The target is 5-keto-4-deoxy-D-glucarate aldolase from Achromobacter.

Target sequence: MTTSRGGDGQSSVEVGTFIKTPSAHIVEILAVAGLDFAVLDAEHAPFDFGTLDAMLIAGKAAGLPLFVRVPDFQPSTLLRSLDLGAAGVLVPHVDTPEDARNVVARCRYKAGVRGYSGGSRSSGYGEKGMLAAVADAESVQIMCQIESIEAVDNTRAIAATQGVDGIFVGRADLALSMGLADSQHPDVLKATERAIAAGVSQGKRIGVVASSLEERKRYSDLGATWFLHGSDQSLLKQAARALVRA

Starting minibinder sequence: SEEGKKEIEDEEISNMQARAYEYYMKAVKEGNTKKAKKFFRVMKEIAQIAKKRGLLLPNQDEILNS

Predicted structure:
Amino acid sequence: MTTSRGGDGQSSVEVGTFIKTPSAHIVEILAVAGLDFAVLDAEHAPFDFGTLDAMLIAGKAAGLPLFVRVPDFQPSTLLRSLDLGAAGVLVPHVDTPEDARNVVARCRYKAGVRGYSGGSRSSGYGEKGMLAAVADAESVQIMCQIESIEAVDNTRAIAATQGVDGIFVGRADLALSMGLADSQHPDVLKATERAIAAGVSQGKRIGVVASSLEERKRYSDLGATWFLHGSDQSLLKQAARALVRA
Amino acid sequence: SEEGKKEIEDEEISNMQARAYEYYMKAVKEGNTKKAKKFFRVMKEIAQIAKKRGLLLPNQDEILNS
């Protein structure tokens, strides 16, 4: 699943996009395009659970790892995303190591509070067995969004939390939390680099958004390896507008 | 490409408009006057940026005029 697209000629960079259109076909198309992963944006797109279920089926069938960006980290929100077979979650507004511990506990059966059901996709509809399902839950990827100054200051401790696989710097919400209207403001960029450095120091996966290959290379040089370029909707608009402007 | 970069950036600006409004409304409902004032100012600044790029969301004109 990983690819060697790093800007420094080093190991793998993972390239993906947000999916905001509630369609299983979009998932299949993006898998054909060769993305390394995608994120179903249940925080900002109006997905119902039936739609999320169909998209997760499509991801499994197409071999495209799908994360769900959940709207919150309530136990039921995390449980439903994981029971439907998400490869991982992208969890908003993780400000403290206590938040991170709660997220991990809500995603795990062993040493956690995730409720077990043998009748879900993640449990093989009863055929996987409880011990295997418990073990497989340990491989679910947990990405914590860093999107406030408090979170930036706590990034080392958040990233160091056992069970956290990585951090994702949400520059737009970080800017808003700082009272700034521009995600490219120098203070936002400095805070982003602080969070990246803190996550790198803990050996964790570092995710960022990128609007261009140049920006991807810049953050790759700082240690980011997990990139979200726009969304299915912005990518489609870009391609369609290129036809009009030709 | 520059056009692809613009599409991604425009999407972000549109998302920030909606997000700032949500934070403002939440602060108002909570009675947090300090946060409400902060997010109203930010919301107005984002609306100005969005207007220059042709991305102003419906009903944001009243924010620019307040």
């Amino acid at each position: 699943m990983t690819t060697s697209r790093g800007g420094d000629g080093q190991s793998s960079v993972e390239v993906g996009t947000f999916i905001k259109t509630p369609s299983a076909h979009i998932v299949e198309i993006l898998a054909v395009a060769g993305l390394d992963f995608a994120v179903l944006d249940a925080e900002h797109a109006p997905f119902d659970f039936g739609t999320l279920d169909a998209m997760l089926i499509a991801g499994k069938a197409a071999g495209l790892p799908l994360f769900v960006r959940v709207p919150d980290f309530q136990p039921s929100t995390l449980l439903r995303s994981l029971d439907l077979g998400a490869a991982g979650v992208l969890v908003p507004h993780v400000d403290t190591p206590e938040d991170a511990r709660n997220v991990v506990a809500r995603c795990r059966y062993k040493a956690g509070v995730r409720g077990y059901s043998g009748g879900s996709r993640s449990s093989g509809y009863g055929e996987k067995g409880m011990l295997a399902a418990v073990a497989d839950a340990e491989s679910v990827q947990i990405m914590c969004q860093i999107e406030s100054i408090e979170a930036v200051d706590n990034t080392r401790a958040i990233a160091a939390t056992q069970g956290v696989d990585g951090i994702f710097v949400g520059r737009a919400d970080l800017a808003l939390s700082m009272g700034l209207a521009d995600s490219q403001h120098p203070d936002v960029l400095k805070a982003t680099e602080r969070a990246i450095a803190a996550g790198v120091s803990q050996g964790k996966r570092i995710g960022v958004v990128a609007s261009s290959l140049e920006e991807r290379k810049r953050y790759s040089d700082l240690g980011a390896t997990w990139f979200l370029h726009g969304s299915d909707q912005s990518l489609l608009k870009q391609a369609a507008r290129a036809l009009v402007r030709a | 490409s520059e056009e692809g970069k613009k599409e991604i950036e425009d999407e972000e600006i549109s998302n920030m408009q909606a997000r700032a409004y949500e934070y403002y409304m939440k602060a108002v409902k909570e009675g947090n006057t300090k946060k409400a004032k902060k997010f109203f100012r930010v919301m107005k600044e984002i609306a100005q940026i969005a207007k220059k790029r042709g991305l102003l969301l419906p009903n944001q004109d009243e924010i620019l005029n307040s």

All structures and outcomes here come from computation, not from experiment.

## Mutant 1: I8L, E12L

On the binder's first helix, Ile8 rests against the target's Ser211 and Gly230, while Glu12 lies against Ala172 and hydrogen-bonds to Ser183. The I8L/E12L form is predicted to grip the target less tightly than the starting design, which remains the incumbent, the best design so far.

Leu8 keeps only the Ser211 contact, and Leu12 hardly reaches its partners. Leucine's side chain cannot hydrogen-bond to serine, which may explain the drop, though either mutation could contribute.

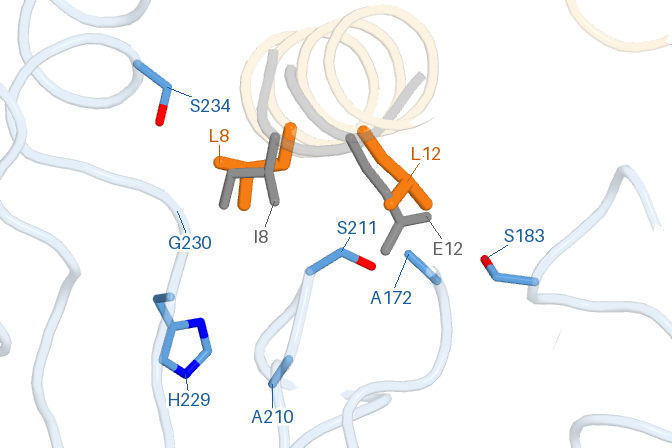
I8L and E12L near Ala172, Ser183, Ser211 and Gly230, with old side chains gray, new ones orange and target residues blue. Here and below, any dashes link polar atoms that lie close in one sampled model; the text counts only contacts that most of the models share.

## Mutant 2: G4H, E7N, E11R

Binder Gly4 skims the target's Ser211 and Gln238. Glu7 forms salt bridges with target Lys237 and Arg241, while Glu11 pairs with Lys20 and hydrogen-bonds to Ser231 and Ser234. With G4H, E7N and E11R, predicted binding is diminished.

His4 gains a hydrogen bond to Gln238, but Asn7 and Arg11 largely disengage. Removing two acids and adding a positive charge probably suits this basic patch poorly.

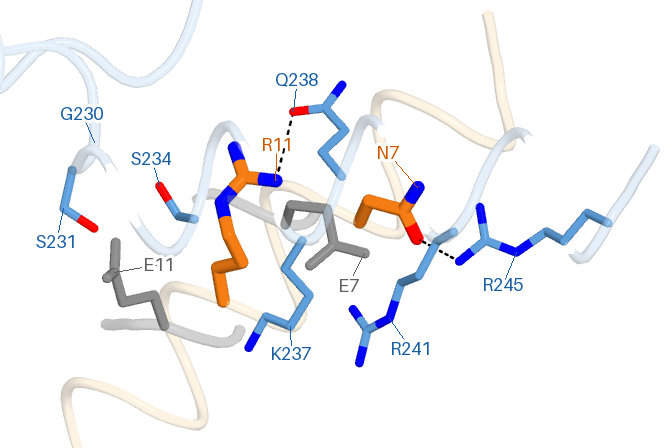
E11R and E7N beside target Ser231, Ser234, Lys237 and Arg241.

## Mutant 3: E9I

Glu9, on the binder's first helix, only grazes target Ser211. In silico, E9I should leave affinity about the same, so the incumbent stays.

Ile9 makes equally faint contact, suggesting that a hydrophobic side chain finds little to bury here.

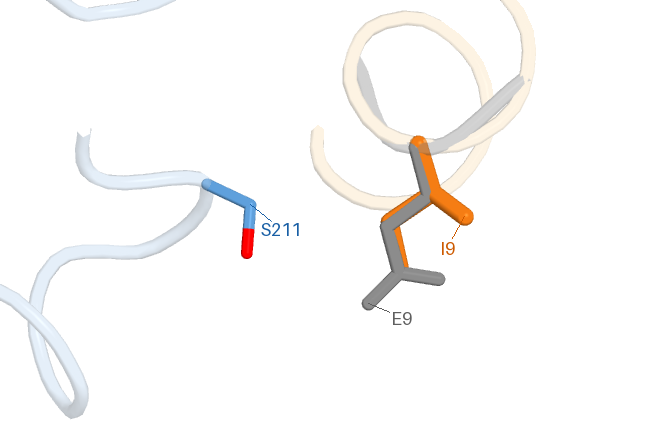
E9I beside target Ser211.

## Mutant 4: I8V, N15Y, R41Q

Binder Ile8 contacts target Ser211 and Gly230, and Asn15 just reaches Lys20. On the second helix, Arg41 hydrogen-bonds to the backbone of target Gly179. The I8V/N15Y/R41Q variant is expected to bind on par with the incumbent and is not kept.

Val8 retains both contacts. Tyr15 adds hydrogen bonds to target His44 and Asp173, while Gln41 lets go of Gly179. Gains and losses may cancel.

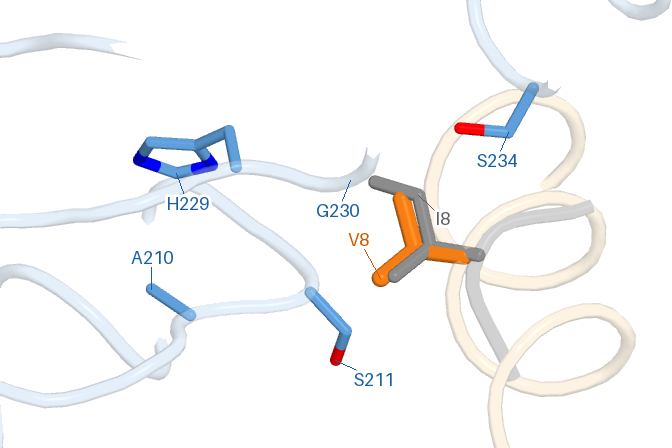
I8V beside target Ser211 and Gly230.

## Mutant 5: E11D, F39H, R41F

Binder Glu11 engages target Lys20, Ser231 and Ser234, Phe39 brushes Leu176, and Arg41 bonds to Gly179. With E11D, F39H and R41F on the binder, computed binding is down against the incumbent.

Asp11 keeps the salt bridge but loses both serines, perhaps because it is one carbon shorter. His39 makes only glancing contacts, Phe41 has no stable partner, and the binder shifts position, so the cause is hard to assign.

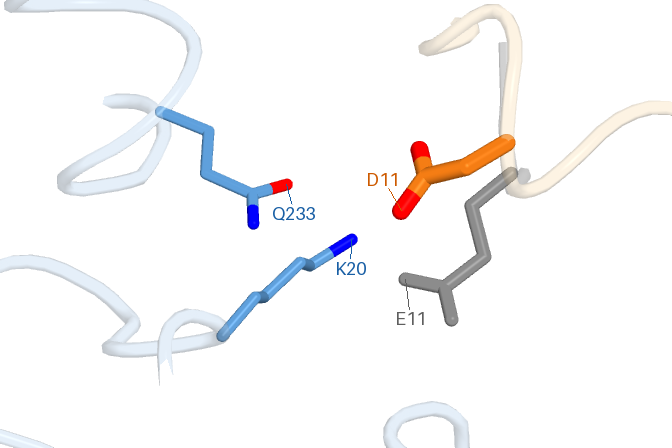
E11D near target Lys20 and Gln233, with the old binder overlaid on the new pose.

## Mutant 6: E11Q, R41I

E11Q neutralizes the binder acid facing target Lys20 and the serines, and R41I replaces the arginine bonded to Gly179. This form is modelled to hold the target less tightly.

Neither new residue makes a lasting contact. Glutamine has glutamate's reach, so charge may be what holds position 11 in place, although losing Arg41 could also matter.

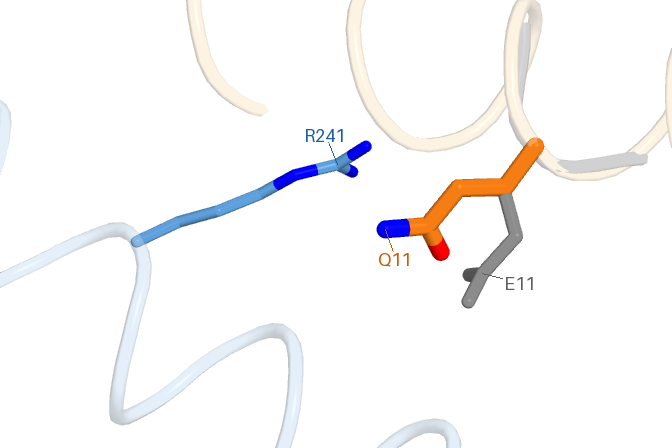
E11Q with target Arg241, with the old binder overlaid on the new pose.

## Mutant 7: K5Y, E11D, R19M

Binder Lys5 leans on target Ser211, and Glu11 pairs with Lys20. Farther along the first helix, Arg19 forms salt bridges with target Glu43 and Asp173, lies against His44 and hydrogen-bonds to His93. With K5Y, E11D and R19M, predicted binding is greatly diminished.

The binder can no longer be placed reliably, so its contacts are unknown. Mutant 5 carries E11D with a smaller penalty, which casts suspicion on the loss of Arg19's charge, without clearing K5Y.

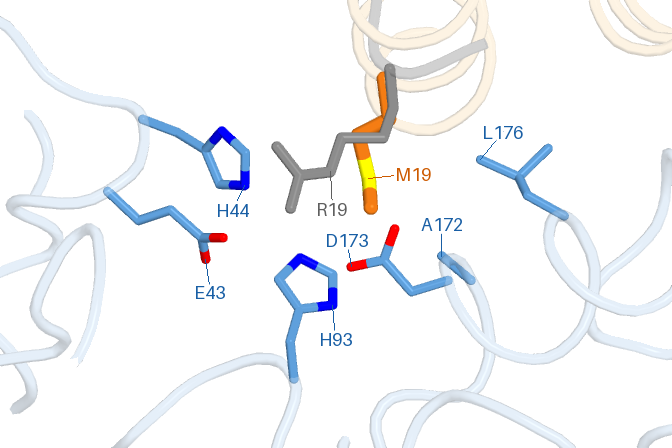
R19M among target Glu43, His44, His93 and Asp173.

## Mutant 8: E9K

E9K reverses the charge of binder Glu9, at the fringe of target Ser211. In silico, this should lower affinity.

Lys9 only brushes target Asp182, Ser183 and Gln184, and binder Lys5 loses its Ser211 contact. Since isoleucine is tolerated here, the added positive charge is a likelier problem than the missing acid, possibly because it repels Lys5 one turn away.

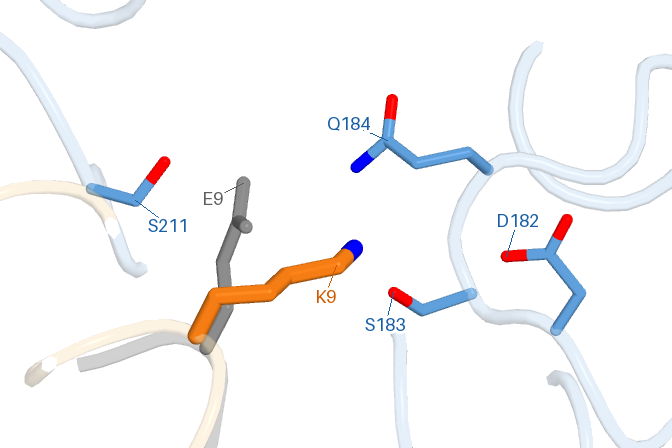
E9K near target Asp182, Ser183, Gln184 and Ser211.

## Mutant 9: E7A, E11Y, R19I

All three binder residues form salt bridges: Glu7 with target Lys237 and Arg241, Glu11 with Lys20, and Arg19 with Glu43 and Asp173. The E7A/E11Y/R19I variant is expected to bind far more weakly than the incumbent.

No trustworthy model of the complex emerges. Stripping charge pairs along the first helix plausibly leaves too little to orient it.

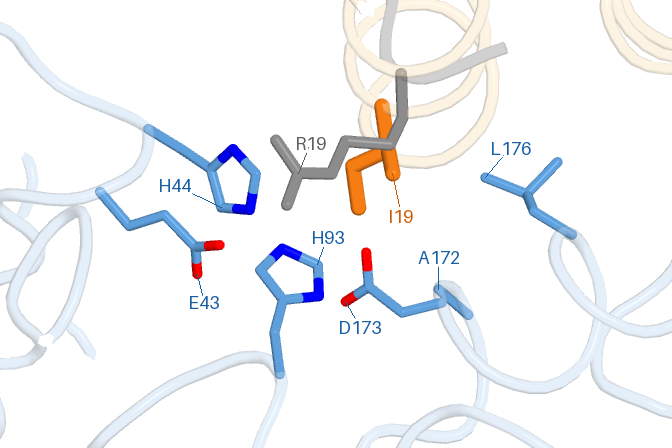
R19I among target Glu43, His44, His93 and Asp173.

## Mutant 10: S1D, N15T, R19Y

The binder's terminal Ser1 skims target Gln238, Asn15 skims Lys20, and Arg19 bridges Glu43 and Asp173. With S1D, N15T and R19Y, modelled binding is down against the incumbent.

Asp1 and Thr15 find no stable partners. Tyr19 settles against target His44, Ala172, Asp173 and Leu176, but filling the space probably cannot replace arginine's salt bridges.

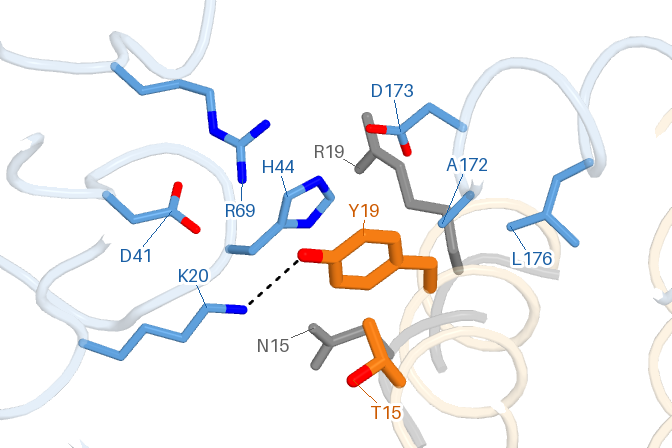
R19Y and N15T near target Lys20, His44, Asp173 and Leu176.

## Mutant 11: N15E, K35E

Binder Asn15 sits just within reach of target Lys20, while Lys35, on the second helix, has no regular contact. The N15E/K35E form is predicted to grip the target more tightly and becomes the incumbent.

Glu15 forms a salt bridge with Lys20, the likeliest source of the gain. Glu35 still has no partner, though an indirect contribution is possible.

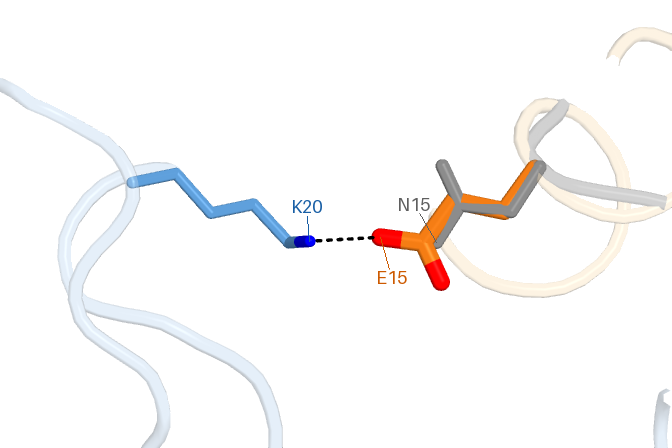
N15E beside target Lys20.

## Mutant 12: M16I, V42I

Met16, on the binder's first helix, nestles against target Ala172 and Leu176, and Val42, on the second, meets Gly179. With M16I and V42I, predicted binding is sharply diminished.

The binder's placement becomes too uncertain to read contacts. Both swaps look mild, but branched isoleucine lacks methionine's flexible reach and is larger than valine, so either could spoil a close fit.

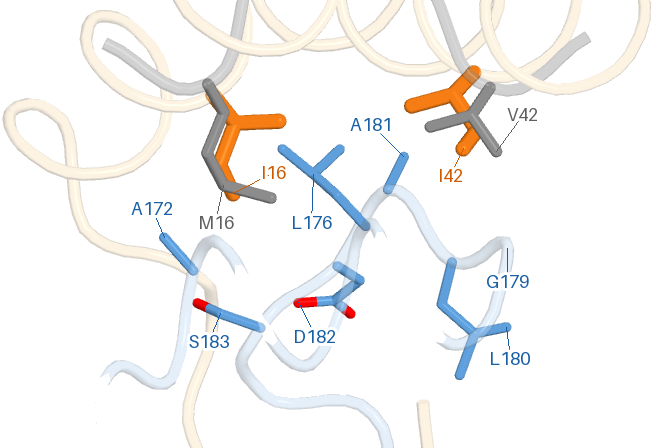
M16I and V42I near target Ala172, Leu176, Gly179 and Ala181.

## Mutant 13: E7Y, Y23F

Binder Glu7 lies along target Lys237, Gln238 and Arg241, forming a salt bridge with the last. Tyr23 hydrogen-bonds to target Asp173 and rests on Leu176. In silico, E7Y with Y23F should lower affinity.

Both new rings preserve the packing, but the salt bridge and hydrogen bond disappear, and binder Phe39 slips off Leu176. At least one of those polar interactions probably matters.

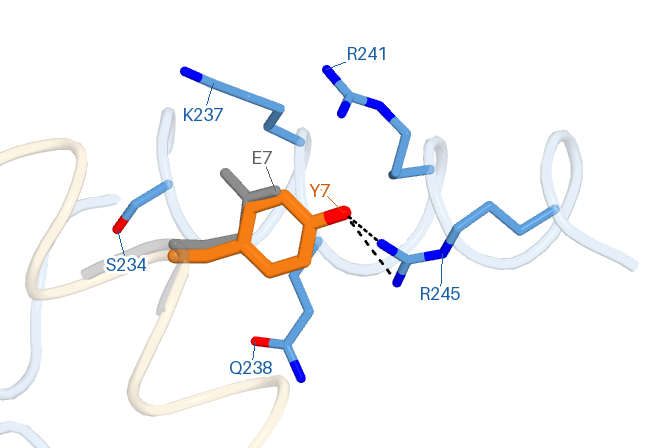
E7Y beside target Lys237, Gln238 and Arg241.

## Mutant 14: E45M

Glu45, on the binder's second helix, makes marginal contact with target Ala181. The E45M variant is expected to bind more strongly than the incumbent and takes its place.

Met45 sits against Ala181, joined by binder Met16 and Ile49. Nonpolar cover for this alanine seems to outweigh the losses, which include binder Tyr23's hydrogen bond to Asp173.

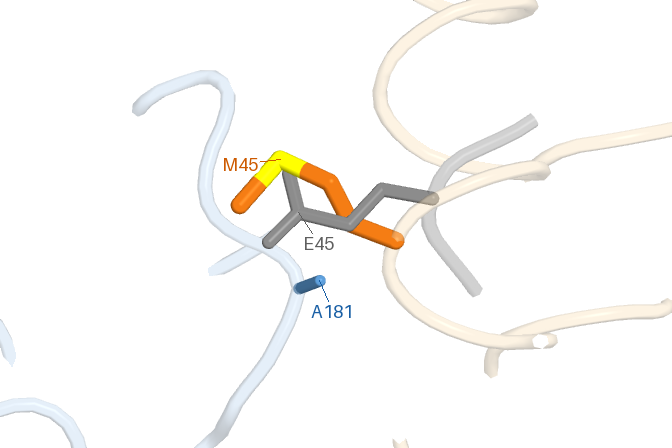
E45M beside target Ala181.

## Mutant 15: G4A, M45E, L56K

Binder Gly4 grazes target Gln238, Met45 covers Ala181, and Leu56, in a loop, has no stable target contact. With G4A, M45E and L56K, computed binding is up, and this mutant becomes the incumbent.

Ala4 now presses against Gln238, while the restored Glu45 hardly meets Ala181. Because methionine wins at position 45 when tested alone, the gain probably comes from the other mutations. Ala4 is the natural candidate, since alanine also favors helices, but its effect is not separated from that of L56K.

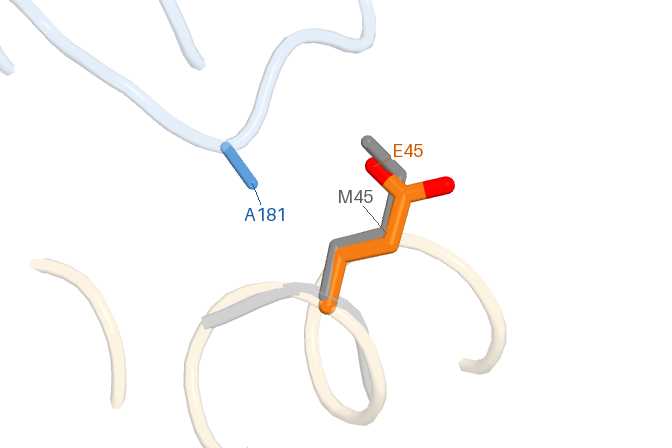
M45E beside target Ala181.

## Mutant 16: E9D, R19Y

In the incumbent, binder Glu9 hydrogen-bonds to target Ser211, and Arg19 pairs with Asp173 while touching His44 and Leu176. The E9D/R19Y form is predicted to grip the target far less tightly.

Asp9 loses Ser211, and binder Ala4 and Lys5 lose their packing too. Tyr19 contacts target His44 and Asp173 and hydrogen-bonds to Lys20, but cannot form a salt bridge. The helix is probably loosened in two places at once.

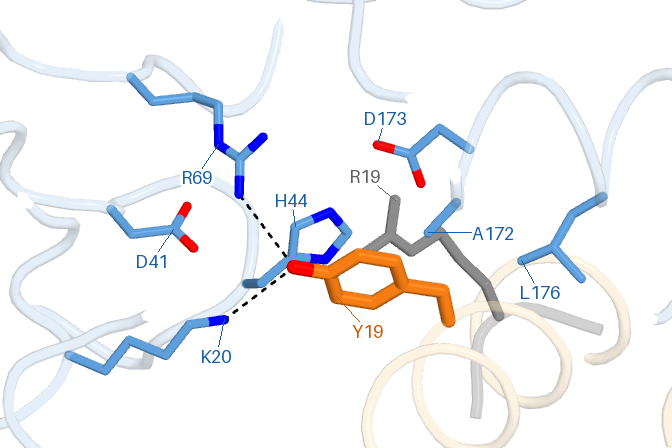
R19Y near target Lys20, His44 and Asp173.

## What this target wants

The best design is mutant 15, which carries G4A, N15E, K35E and L56K and is predicted to bind far better than the start, with a confidently modelled interface.

Final sequence: SEEAKKEIEDEEISEMQARAYEYYMKAVKEGNTKEAKKFFRVMKEIAQIAKKRGLKLPNQDEILNS

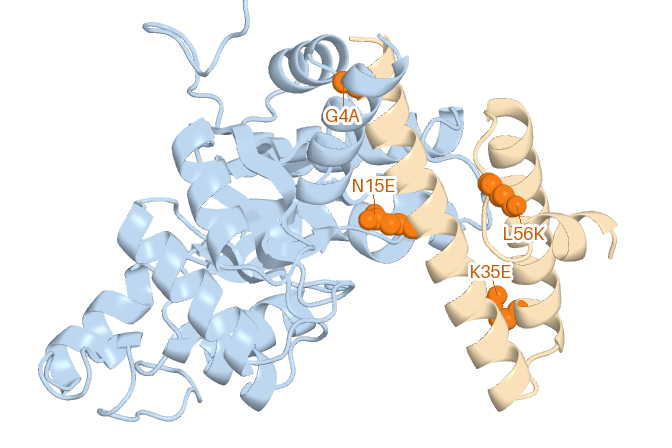
The final complex, with the target pale blue, the binder pale orange and side chains that differ from the start as orange spheres.

The predictions favor a first helix whose charges complement the target's. Binder Glu7 faces target Lys237 and Arg241, Glu15 pairs with Lys20, and Arg19 pairs with Asp173. Glutamates at binder positions 11 and 12 reach the target's Ser231, Ser234 and Ser183. Every mutant that replaces Glu7, Glu11 or Arg19 fares worse, although each includes other mutations.

They also favor close nonpolar packing: alanine at binder position 4 against target Gln238, isoleucine or perhaps valine at 8 against Ser211 and Gly230, and methionine at 16 against Ala172 and Leu176. The second helix covers target Ala181 with Val42, Ile46 and Ile49. Methionine at 45 helps there too, but is untested alongside Ala4 and Lys56.

The changes to avoid, by these predictions, are neutralizing or reversing the paired charges, shortening Glu11, putting lysine at position 9, trading Arg19 for a hydrophobic or aromatic residue, and introducing isoleucine at both 16 and 42.